Antibody Fv variants against translation initiation factor IF-3

The target is translation initiation factor IF-3 from Lactobacillales, possibly a single domain of it: MFSRKNNEGVKTIAKKDLFINNEIRVREVRLIGLDGEQLGIKPLAQAQAIADDANVDLVLIQPQATPPVARIMDYGKFKFEYQKKQKNNVRSKALLPLKKSV

The starting Fv, with VH and VL each numbered sequentially: VH: QVQLVQSGAEVKKPGASVKVSCKASGYTFTYYGINWMRQAPGQGLEWMGWISANSKETKYADKFQGRVTFTLDTSISTAYMELSRLRSDDTAVYYCARDIKYGSALGYWGQGTLVTVSS VL: DVVMTQSPLSLPVTLGQPASISCRSSQSLLDGLGESQLHWYLQKPGQSPQLLIYKASNRASGVPDRFSGSGSGTDFTLKISRVEAEDVGVYYCMQTLQDPYTFGQGTKLEIK

This is the structural model for those sequences.
Amino acid sequence: MFSRKNNEGVKTIAKKDLFINNEIRVREVRLIGLDGEQLGIKPLAQAQAIADDANVDLVLIQPQATPPVARIMDYGKFKFEYQKKQKNNVRSKALLPLKKSV
Amino acid sequence: QVQLVQSGAEVKKPGASVKVSCKASGYTFTYYGINWMRQAPGQGLEWMGWISANSKETKYADKFQGRVTFTLDTSISTAYMELSRLRSDDTAVYYCARDIKYGSALGYWGQGTLVTVSS
Amino acid sequence: DVVMTQSPLSLPVTLGQPASISCRSSQSLLDGLGESQLHWYLQKPGQSPQLLIYKASNRASGVPDRFSGSGSGTDFTLKISRVEAEDVGVYYCMQTLQDPYTFGQGTKLEIK
Repeated sequence: MFSRKNNEGVKTIAKKDLFINNEIRVREVRLIGLDGEQLGIKPLAQAQAIADDANVDLVLIQPQATPPVARIMDYGKFKFEYQKKQKNNVRSKALLPLKKSV
Repeated sequence: QVQLVQSGAEVKKPGASVKVSCKASGYTFTYYGINWMRQAPGQGLEWMGWISANSKETKYADKFQGRVTFTLDTSISTAYMELSRLRSDDTAVYYCARDIKYGSALGYWGQGTLVTVSS
Repeated sequence: DVVMTQSPLSLPVTLGQPASISCRSSQSLLDGLGESQLHWYLQKPGQSPQLLIYKASNRASGVPDRFSGSGSGTDFTLKISRVEAEDVGVYYCMQTLQDPYTFGQGTKLEIK
């Protein structure tokens, strides 16, 4: 039974458009699970099957590592939350400077 | 409990080769790669490369390309590093290491193998 | 190649006092999810390196809470809140964002 645990610590802007699913062109990956635990080195097809079984995406997060690192995750949710952070940061900056002006 | 046990110290002449073994236990050997590092006396750590225990694919740091070969024997959960055409500046302690299950940090290290190259 | 620069290279410390070690990378160590692939090791005299901190701020199992890591991207700090005699050795930062994996030069911590 898979547990959805969010590794805290995603707090900086990463590369916005990551390769996912059928865009990935490597032979094998170090596979990171939903809870941030390593599932081992997997051939690409097996890693994709694990992502498909969990109804999430296979996302390439370290393309230049040895082996490349991929994580199974909901990429659409990640991108949505990234865009939401961008909007919140703009609103917070605008409000804070005006309200803190003395 | 994860353990990496390396072969014993070696003394070699310049021009010879050395082969260091790294026997793994306490985990599924094919789930992880083996990294190799070395450390010359009084010096820092240097990454030599990596081998996948899954595919046997290798990566060598450019400095060692052409002189180092990584191999495996999965039937005994053992990795090997062979360094050829030894010279005196290859004198170092050689380490094997495996990454932790929560990332790519090297969390499990062998005890090290001193290789001395002297005329 | 990613160059890792540590300072200081030599760190004499009085027992019970804090210590701080800096590590800077020549390029960002952020992965695709915004986590820094920067790790800290202690090599005690005559021993193999041992992992202290992974991904900038996560203590490895069994590491005392007097060790902490901070920083992101290119600038990282390892802190020891109160140095003990067993903390003597050489501290290394290491990046695993991309091959070749690279280490800092090391910081030798000594009790003065």

All structures here are computed, and every statement about binding is a prediction drawn from a modeled interface rather than a measurement.

1. VH Gly33Ile is predicted to strongly destabilize the complex relative to the starting Fv, the initial baseline. The CDR-H1 glycine only grazes target Ile41, and with isoleucine in its place the model finds no reliable binding arrangement. There may be too little room here for a branched side chain, although no clash can be confirmed. Glycine stays.

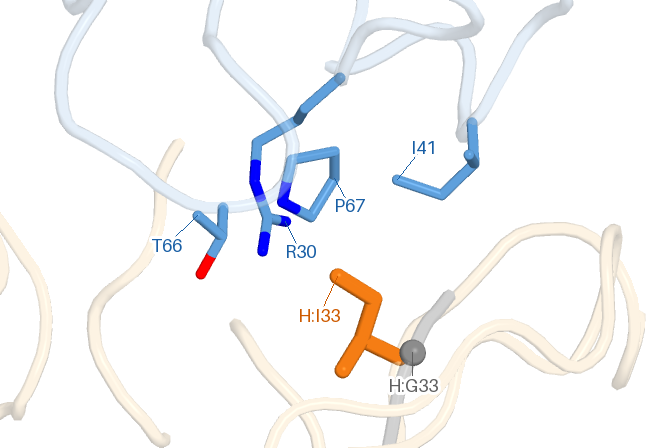
VH Gly33Ile with target Arg30, Ile41, Thr66 and Pro67; in the close-ups the old side chain is gray, the new one orange and the target's residues blue. Here and below, any dashes link polar atoms that lie close in one sampled model; only those that persist from model to model count as bonds in the text.

2. VL Glu35Asp leaves the predicted stability of the complex about the same. The substitution shortens a CDR-L1 side chain while keeping its negative charge. Neither residue makes a persistent contact with the target, which probably explains why the length matters so little. The baseline keeps glutamate.

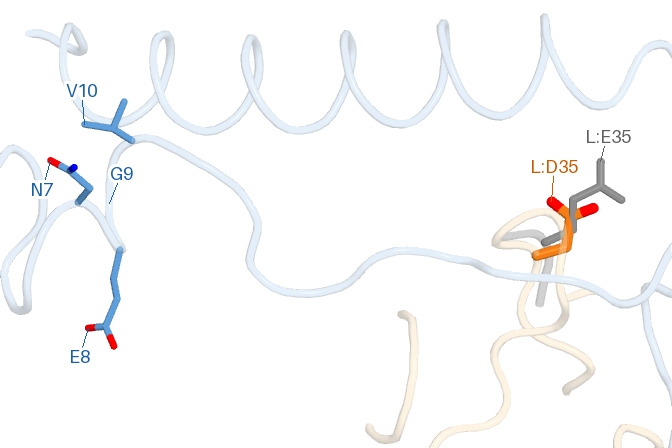
VL Glu35Asp with target Asn7, Glu8, Gly9 and Val10.

3. VL Leu97Tyr is predicted to destabilize the complex severely. In the baseline, this CDR-L3 leucine rests against target Gln62 and hydrogen-bonds to it through the backbone. The tyrosine design cannot be placed on the target with confidence, so its contacts are unknown. A long, rigid aromatic side chain may not fit where leucine does, and the substitution is dropped.

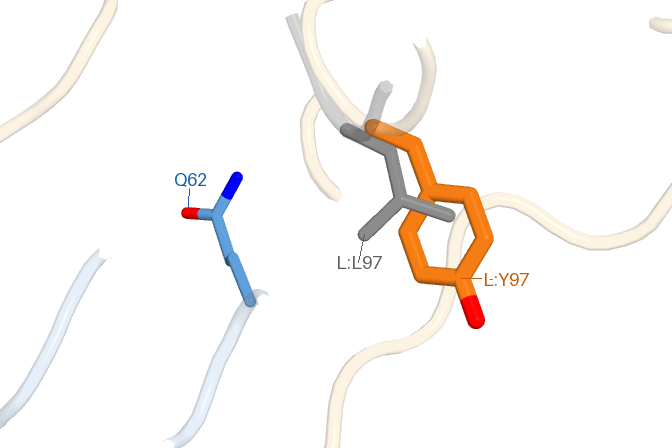
VL Leu97Tyr, laid onto the baseline's pose, with target Gln62.

4. VL Leu33Ile is predicted to stabilize the complex. Both residues reach from CDR-L1 into a hydrophobic patch formed by target Ile61 and Met73, on strands, and target Phe78, on a helix. Nonpolar side chains suit such a surface because they shield it from water. Isoleucine may match its shape better, but the contact partners are unchanged and do not explain the gain. This design becomes the baseline.

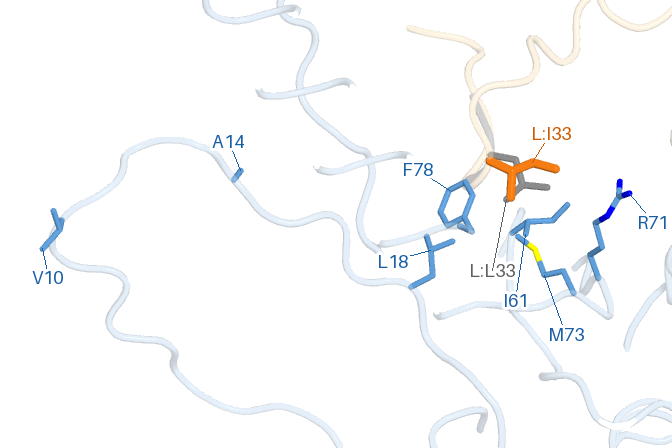
VL Leu33Ile with nearby target residues, including Ile61, Arg71, Met73 and Phe78.

5. With VL Leu97Asn, the prediction is a destabilized complex. Leucine's backbone hydrogen bond to target Gln62 disappears, and asparagine makes only glancing contact with target Gln62, Gln64 and Ala65. Since a smaller polar residue and a larger aromatic one both fare worse, leucine's size and nonpolar character probably help seat this part of CDR-L3. Leucine is retained.

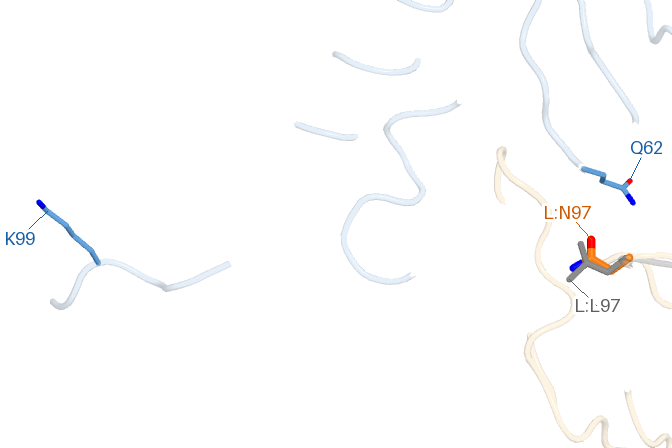
VL Leu97Asn with target Gln62 and Lys99.

6. VH Tyr31Asp has a stabilizing effect on the modeled complex. Like tyrosine, the CDR-H1 aspartate lies against target Gly40 and forms a main-chain hydrogen bond with the backbone of target Ile41, so neither contact needs the ring. A negative charge may suit the neighborhood of target Lys42, but no salt bridge appears and the cause remains uncertain. The substitution joins VL Leu33Ile in the baseline.

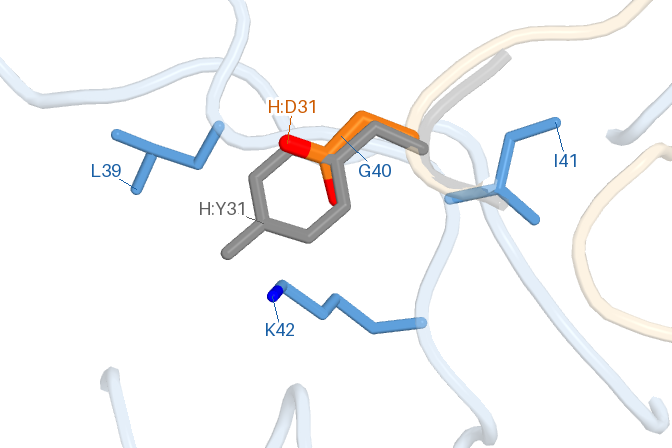
VH Tyr31Asp with target Leu39, Gly40, Ile41 and Lys42.

7. VL Asp99Gly is predicted to stabilize the complex. The CDR-L3 aspartate hydrogen-bonds to target Thr66, while its backbone pairs with that of target Gln64. Glycine gives up the Thr66 bond and preserves the backbone pairing. The contacts alone do not account for the improvement; glycine may let the loop settle more comfortably, or avoid the cost of stripping water from a carboxylate. The baseline now carries this substitution as well.

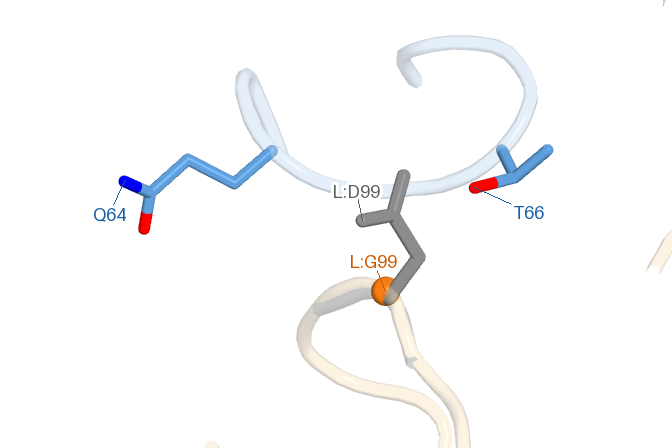
VL Asp99Gly with target Gln64 and Thr66.

8. For VL Ile33Trp, predicted stability is essentially unchanged. Tryptophan still covers target Met73 and Phe78 but leans on target Arg71 in place of Ile61. Elsewhere, VL Tyr101 gains a hydrogen bond to target Thr66, VH Asp31 loses its packing against target Gly40, and VH Asn54 loses its hydrogen bond to target Glu28. The patch appears to accept a much larger hydrophobic residue, with gains and losses that may offset each other. Isoleucine stays in the baseline.

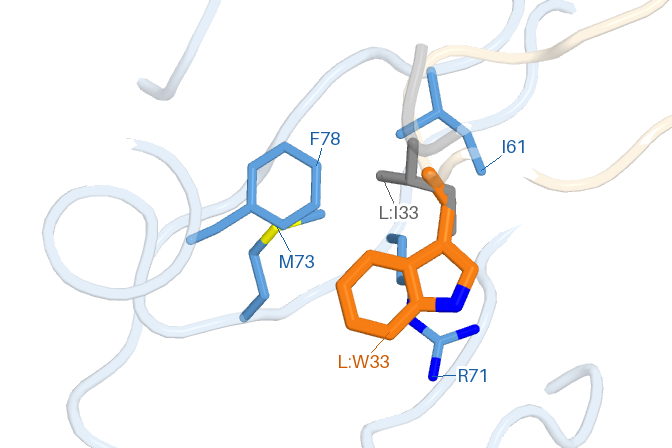
VL Ile33Trp with target Ile61, Arg71, Met73 and Phe78.

9. VH Asn54Ser is predicted to be roughly neutral. The CDR-H2 asparagine hydrogen-bonds to target Glu28 and sits against target Ile41, whereas serine keeps only the Ile41 contact. VH Ser52 and VH Ser55 also hydrogen-bond to that glutamate, which may make the asparagine's contribution dispensable. The baseline is unchanged.

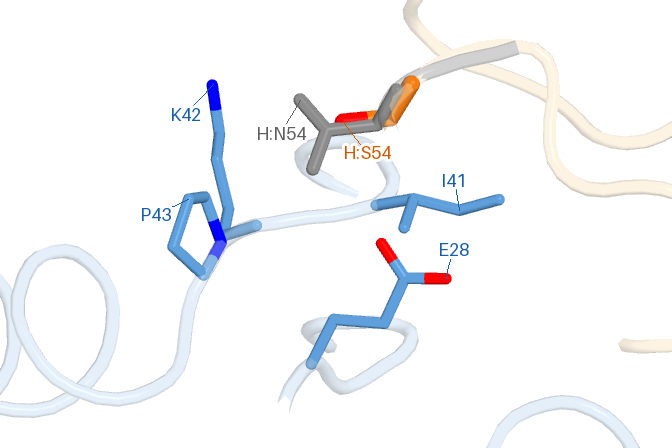
VH Asn54Ser with target Glu28, Ile41, Lys42 and Pro43.

10. VL Thr96His destabilizes the complex in the prediction. This CDR-L3 position binds target Gln62 through a backbone hydrogen bond, which histidine preserves. The difference appears on the other antibody chain, where VH Asp99 no longer hydrogen-bonds to target Gln38. One possible reading is that the bulkier ring disturbs the fit between CDR-L3 and CDR-H3. Threonine is kept.

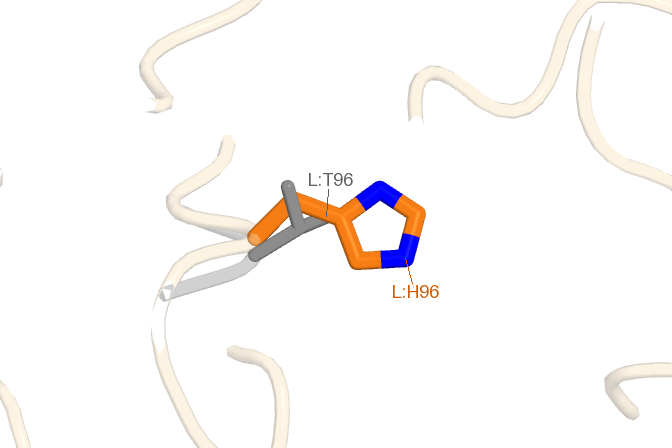
VL Thr96His, with no target residue close enough to be drawn.

11. VH Tyr32Trp is predicted neither to stabilize nor to destabilize the complex appreciably. Either aromatic ring at this CDR-H1 position lies against target Gln38. With tryptophan, VH Asp31 no longer rests on target Gly40, and the hydrogen bonds from VH Asn54 to target Glu28 and from VH Asp99 to target Gln38 are lost. The broader ring may compensate, though the contacts do not show how. The baseline retains tyrosine.

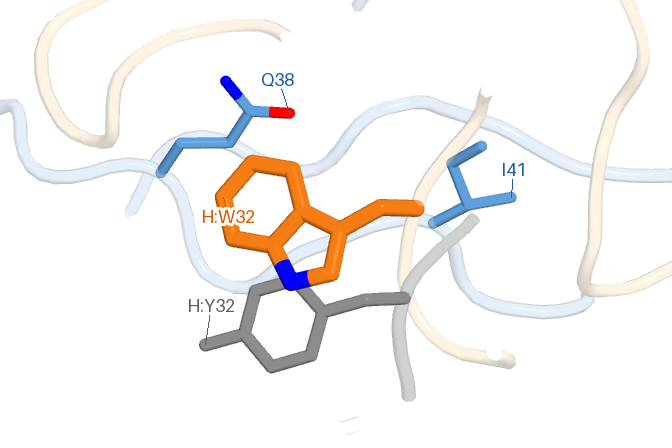
VH Tyr32Trp with target Gln38 and Ile41.

12. VL Gly32Tyr brings a large predicted destabilization. The CDR-L1 glycine forms a backbone-to-backbone hydrogen bond with target Ile61. Tyrosine keeps it and adds packing against target Leu18, Ile61 and Pro63, while VH Asn54 loses its bond to target Glu28. That loss is tolerated in design 9, so it is unlikely to be the main cause. More plausibly, the loop relies on glycine's small size or backbone freedom, and the added packing comes with strain. The substitution is not carried forward.

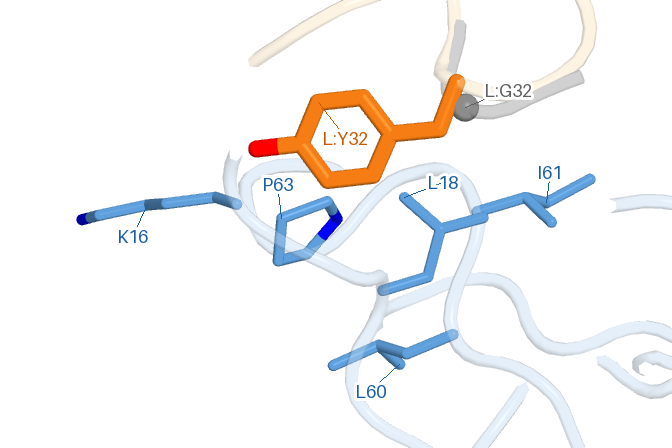
VL Gly32Tyr with target Lys16, Leu18, Leu60, Ile61 and Pro63.

13. With VH Asn54Ile, the modeled complex is about as stable as the baseline. Isoleucine maintains the contact with target Ile41, but its nonpolar side chain cannot hydrogen-bond to target Glu28. This agrees with the serine design and suggests that the bond adds little net stability. Asparagine remains in place.

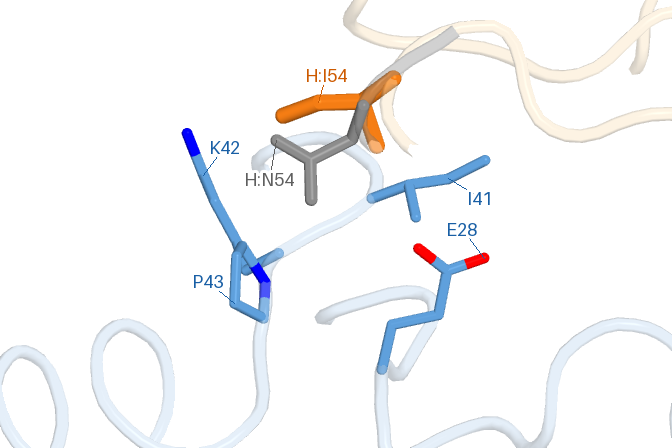
VH Asn54Ile with target Glu28, Ile41, Lys42 and Pro43.

14. VH Ile100Arg is predicted to destabilize the complex greatly. Both residues hydrogen-bond to target Gln38 through the CDR-H3 backbone. Although VL Tyr101 gains a hydrogen bond to target Thr66, VH Asp99 loses its bond to target Gln38 and VH Asp31 its packing against target Gly40. The same losses occur without penalty in design 11, so they do not explain an effect this large. Isoleucine may support the loop's shape in a way that a long, charged side chain cannot, and it stays in the baseline.

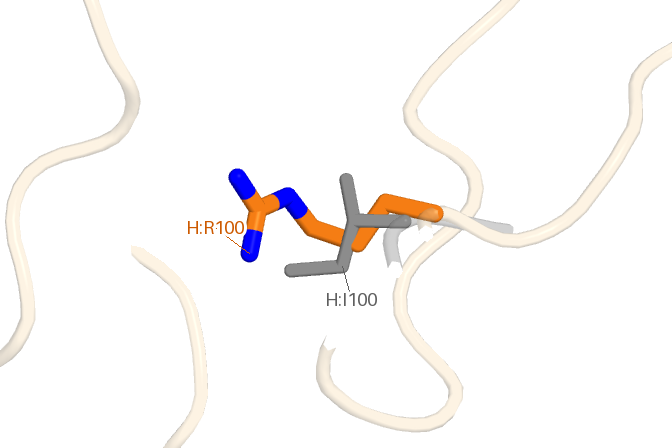
VH Ile100Arg, with no target residue near enough to appear.

15. VL Gly32Leu is predicted to destabilize the complex. Like tyrosine, leucine preserves the backbone bond with target Ile61 and adds contact with target Leu18, Ile61 and Pro63. Meanwhile, VL Leu97 stops resting against target Gln62. The penalty is smaller than for tyrosine, consistent with a tight site where greater bulk costs more. Glycine is retained.

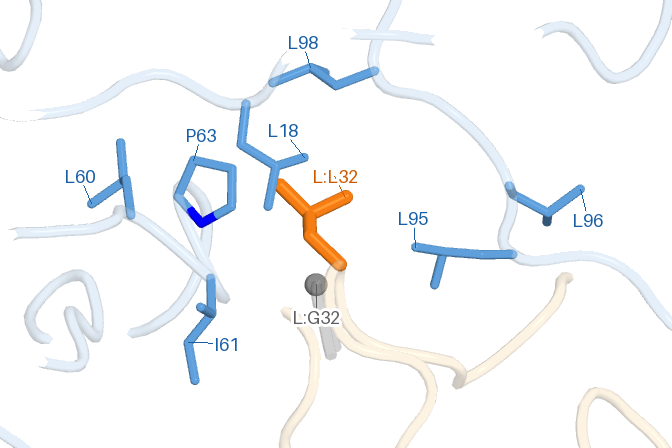
VL Gly32Leu with nearby target residues, including Leu18, Leu60, Ile61 and Pro63.

16. For VH Asp99Phe, the predicted effect is destabilizing. The CDR-H3 aspartate forms a salt bridge with target Arg30 and a hydrogen bond with target Gln38. Phenylalanine can make neither and instead lies against the arginine, which also gains a hydrogen bond from VH Ser104. These new contacts apparently do not make up for a carboxylate that complements both a positive charge and an amide. Aspartate stays.

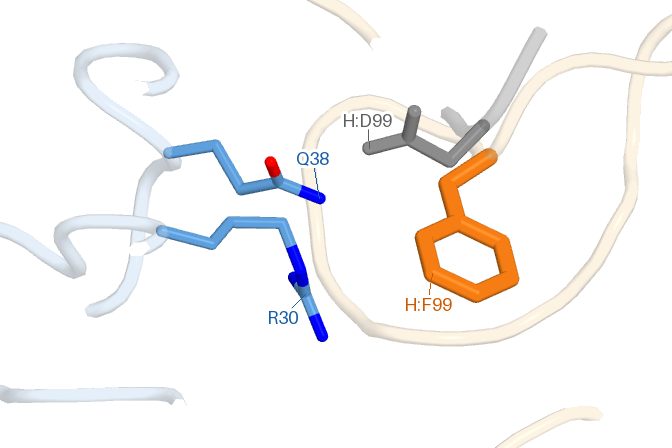
VH Asp99Phe with target Arg30 and Gln38.

The best design overall is design 7, which combines VH Tyr31Asp with VL Leu33Ile/Asp99Gly. Together, these substitutions are predicted to stabilize the complex greatly relative to the starting Fv, and the interface is modeled with confidence.

Its sequence is: VH: QVQLVQSGAEVKKPGASVKVSCKASGYTFTDYGINWMRQAPGQGLEWMGWISANSKETKYADKFQGRVTFTLDTSISTAYMELSRLRSDDTAVYYCARDIKYGSALGYWGQGTLVTVSS VL: DVVMTQSPLSLPVTLGQPASISCRSSQSLLDGIGESQLHWYLQKPGQSPQLLIYKASNRASGVPDRFSGSGSGTDFTLKISRVEAEDVGVYYCMQTLQGPYTFGQGTKLEIK

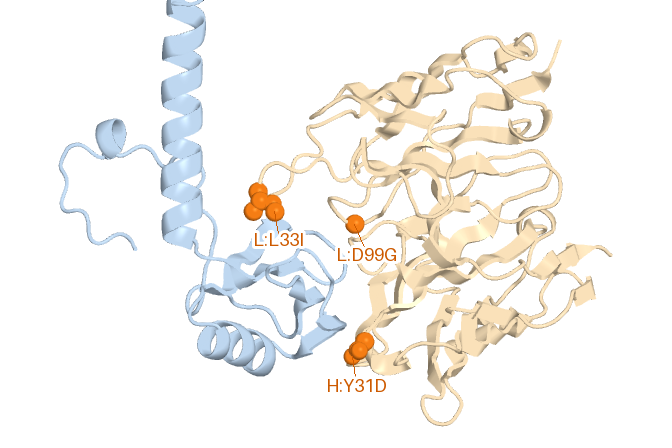
The whole final complex, with the target pale blue, the Fv pale orange and the side chains that differ from the start as orange spheres.

The predictions favor a binder that meets this target closely with its own backbone. VH Asp31 pairs with target Ile41, and VH Ile100, Lys101 and Gly103 with target Gln38. VL Gly32 bonds to target Ile61, VL Thr96 and Leu97 to target Gln62, and VL Gly99 to target Gln64. At these positions, aspartate is favored over tyrosine at VH 31, and glycine over aspartate at VL 99.

Among side chains, the predictions favor a hydrophobic residue at VL 33 for the patch around target Met73 and Phe78, with isoleucine ahead of leucine and tryptophan about level with isoleucine. They also favor aspartate at VH 99, opposite target Arg30. VH 32 accepts tyrosine or tryptophan, VH 54 accepts asparagine, serine or isoleucine, and VL 35 accepts either acidic residue. The salt bridge from VH Lys101 to target Glu37 and the packing of VH Trp50 against target Thr66 and Pro67 also belong to the modeled interface, though no substitution tests them.

The changes to avoid, according to the predictions, are bulky residues in place of VH Gly33 or VL Gly32, histidine at VL 96, tyrosine or asparagine at VL 97, phenylalanine at VH 99 and arginine at VH 100. Extra contact does not by itself raise predicted stability, and a residue that binds through its backbone can still depend on the side chain it carries.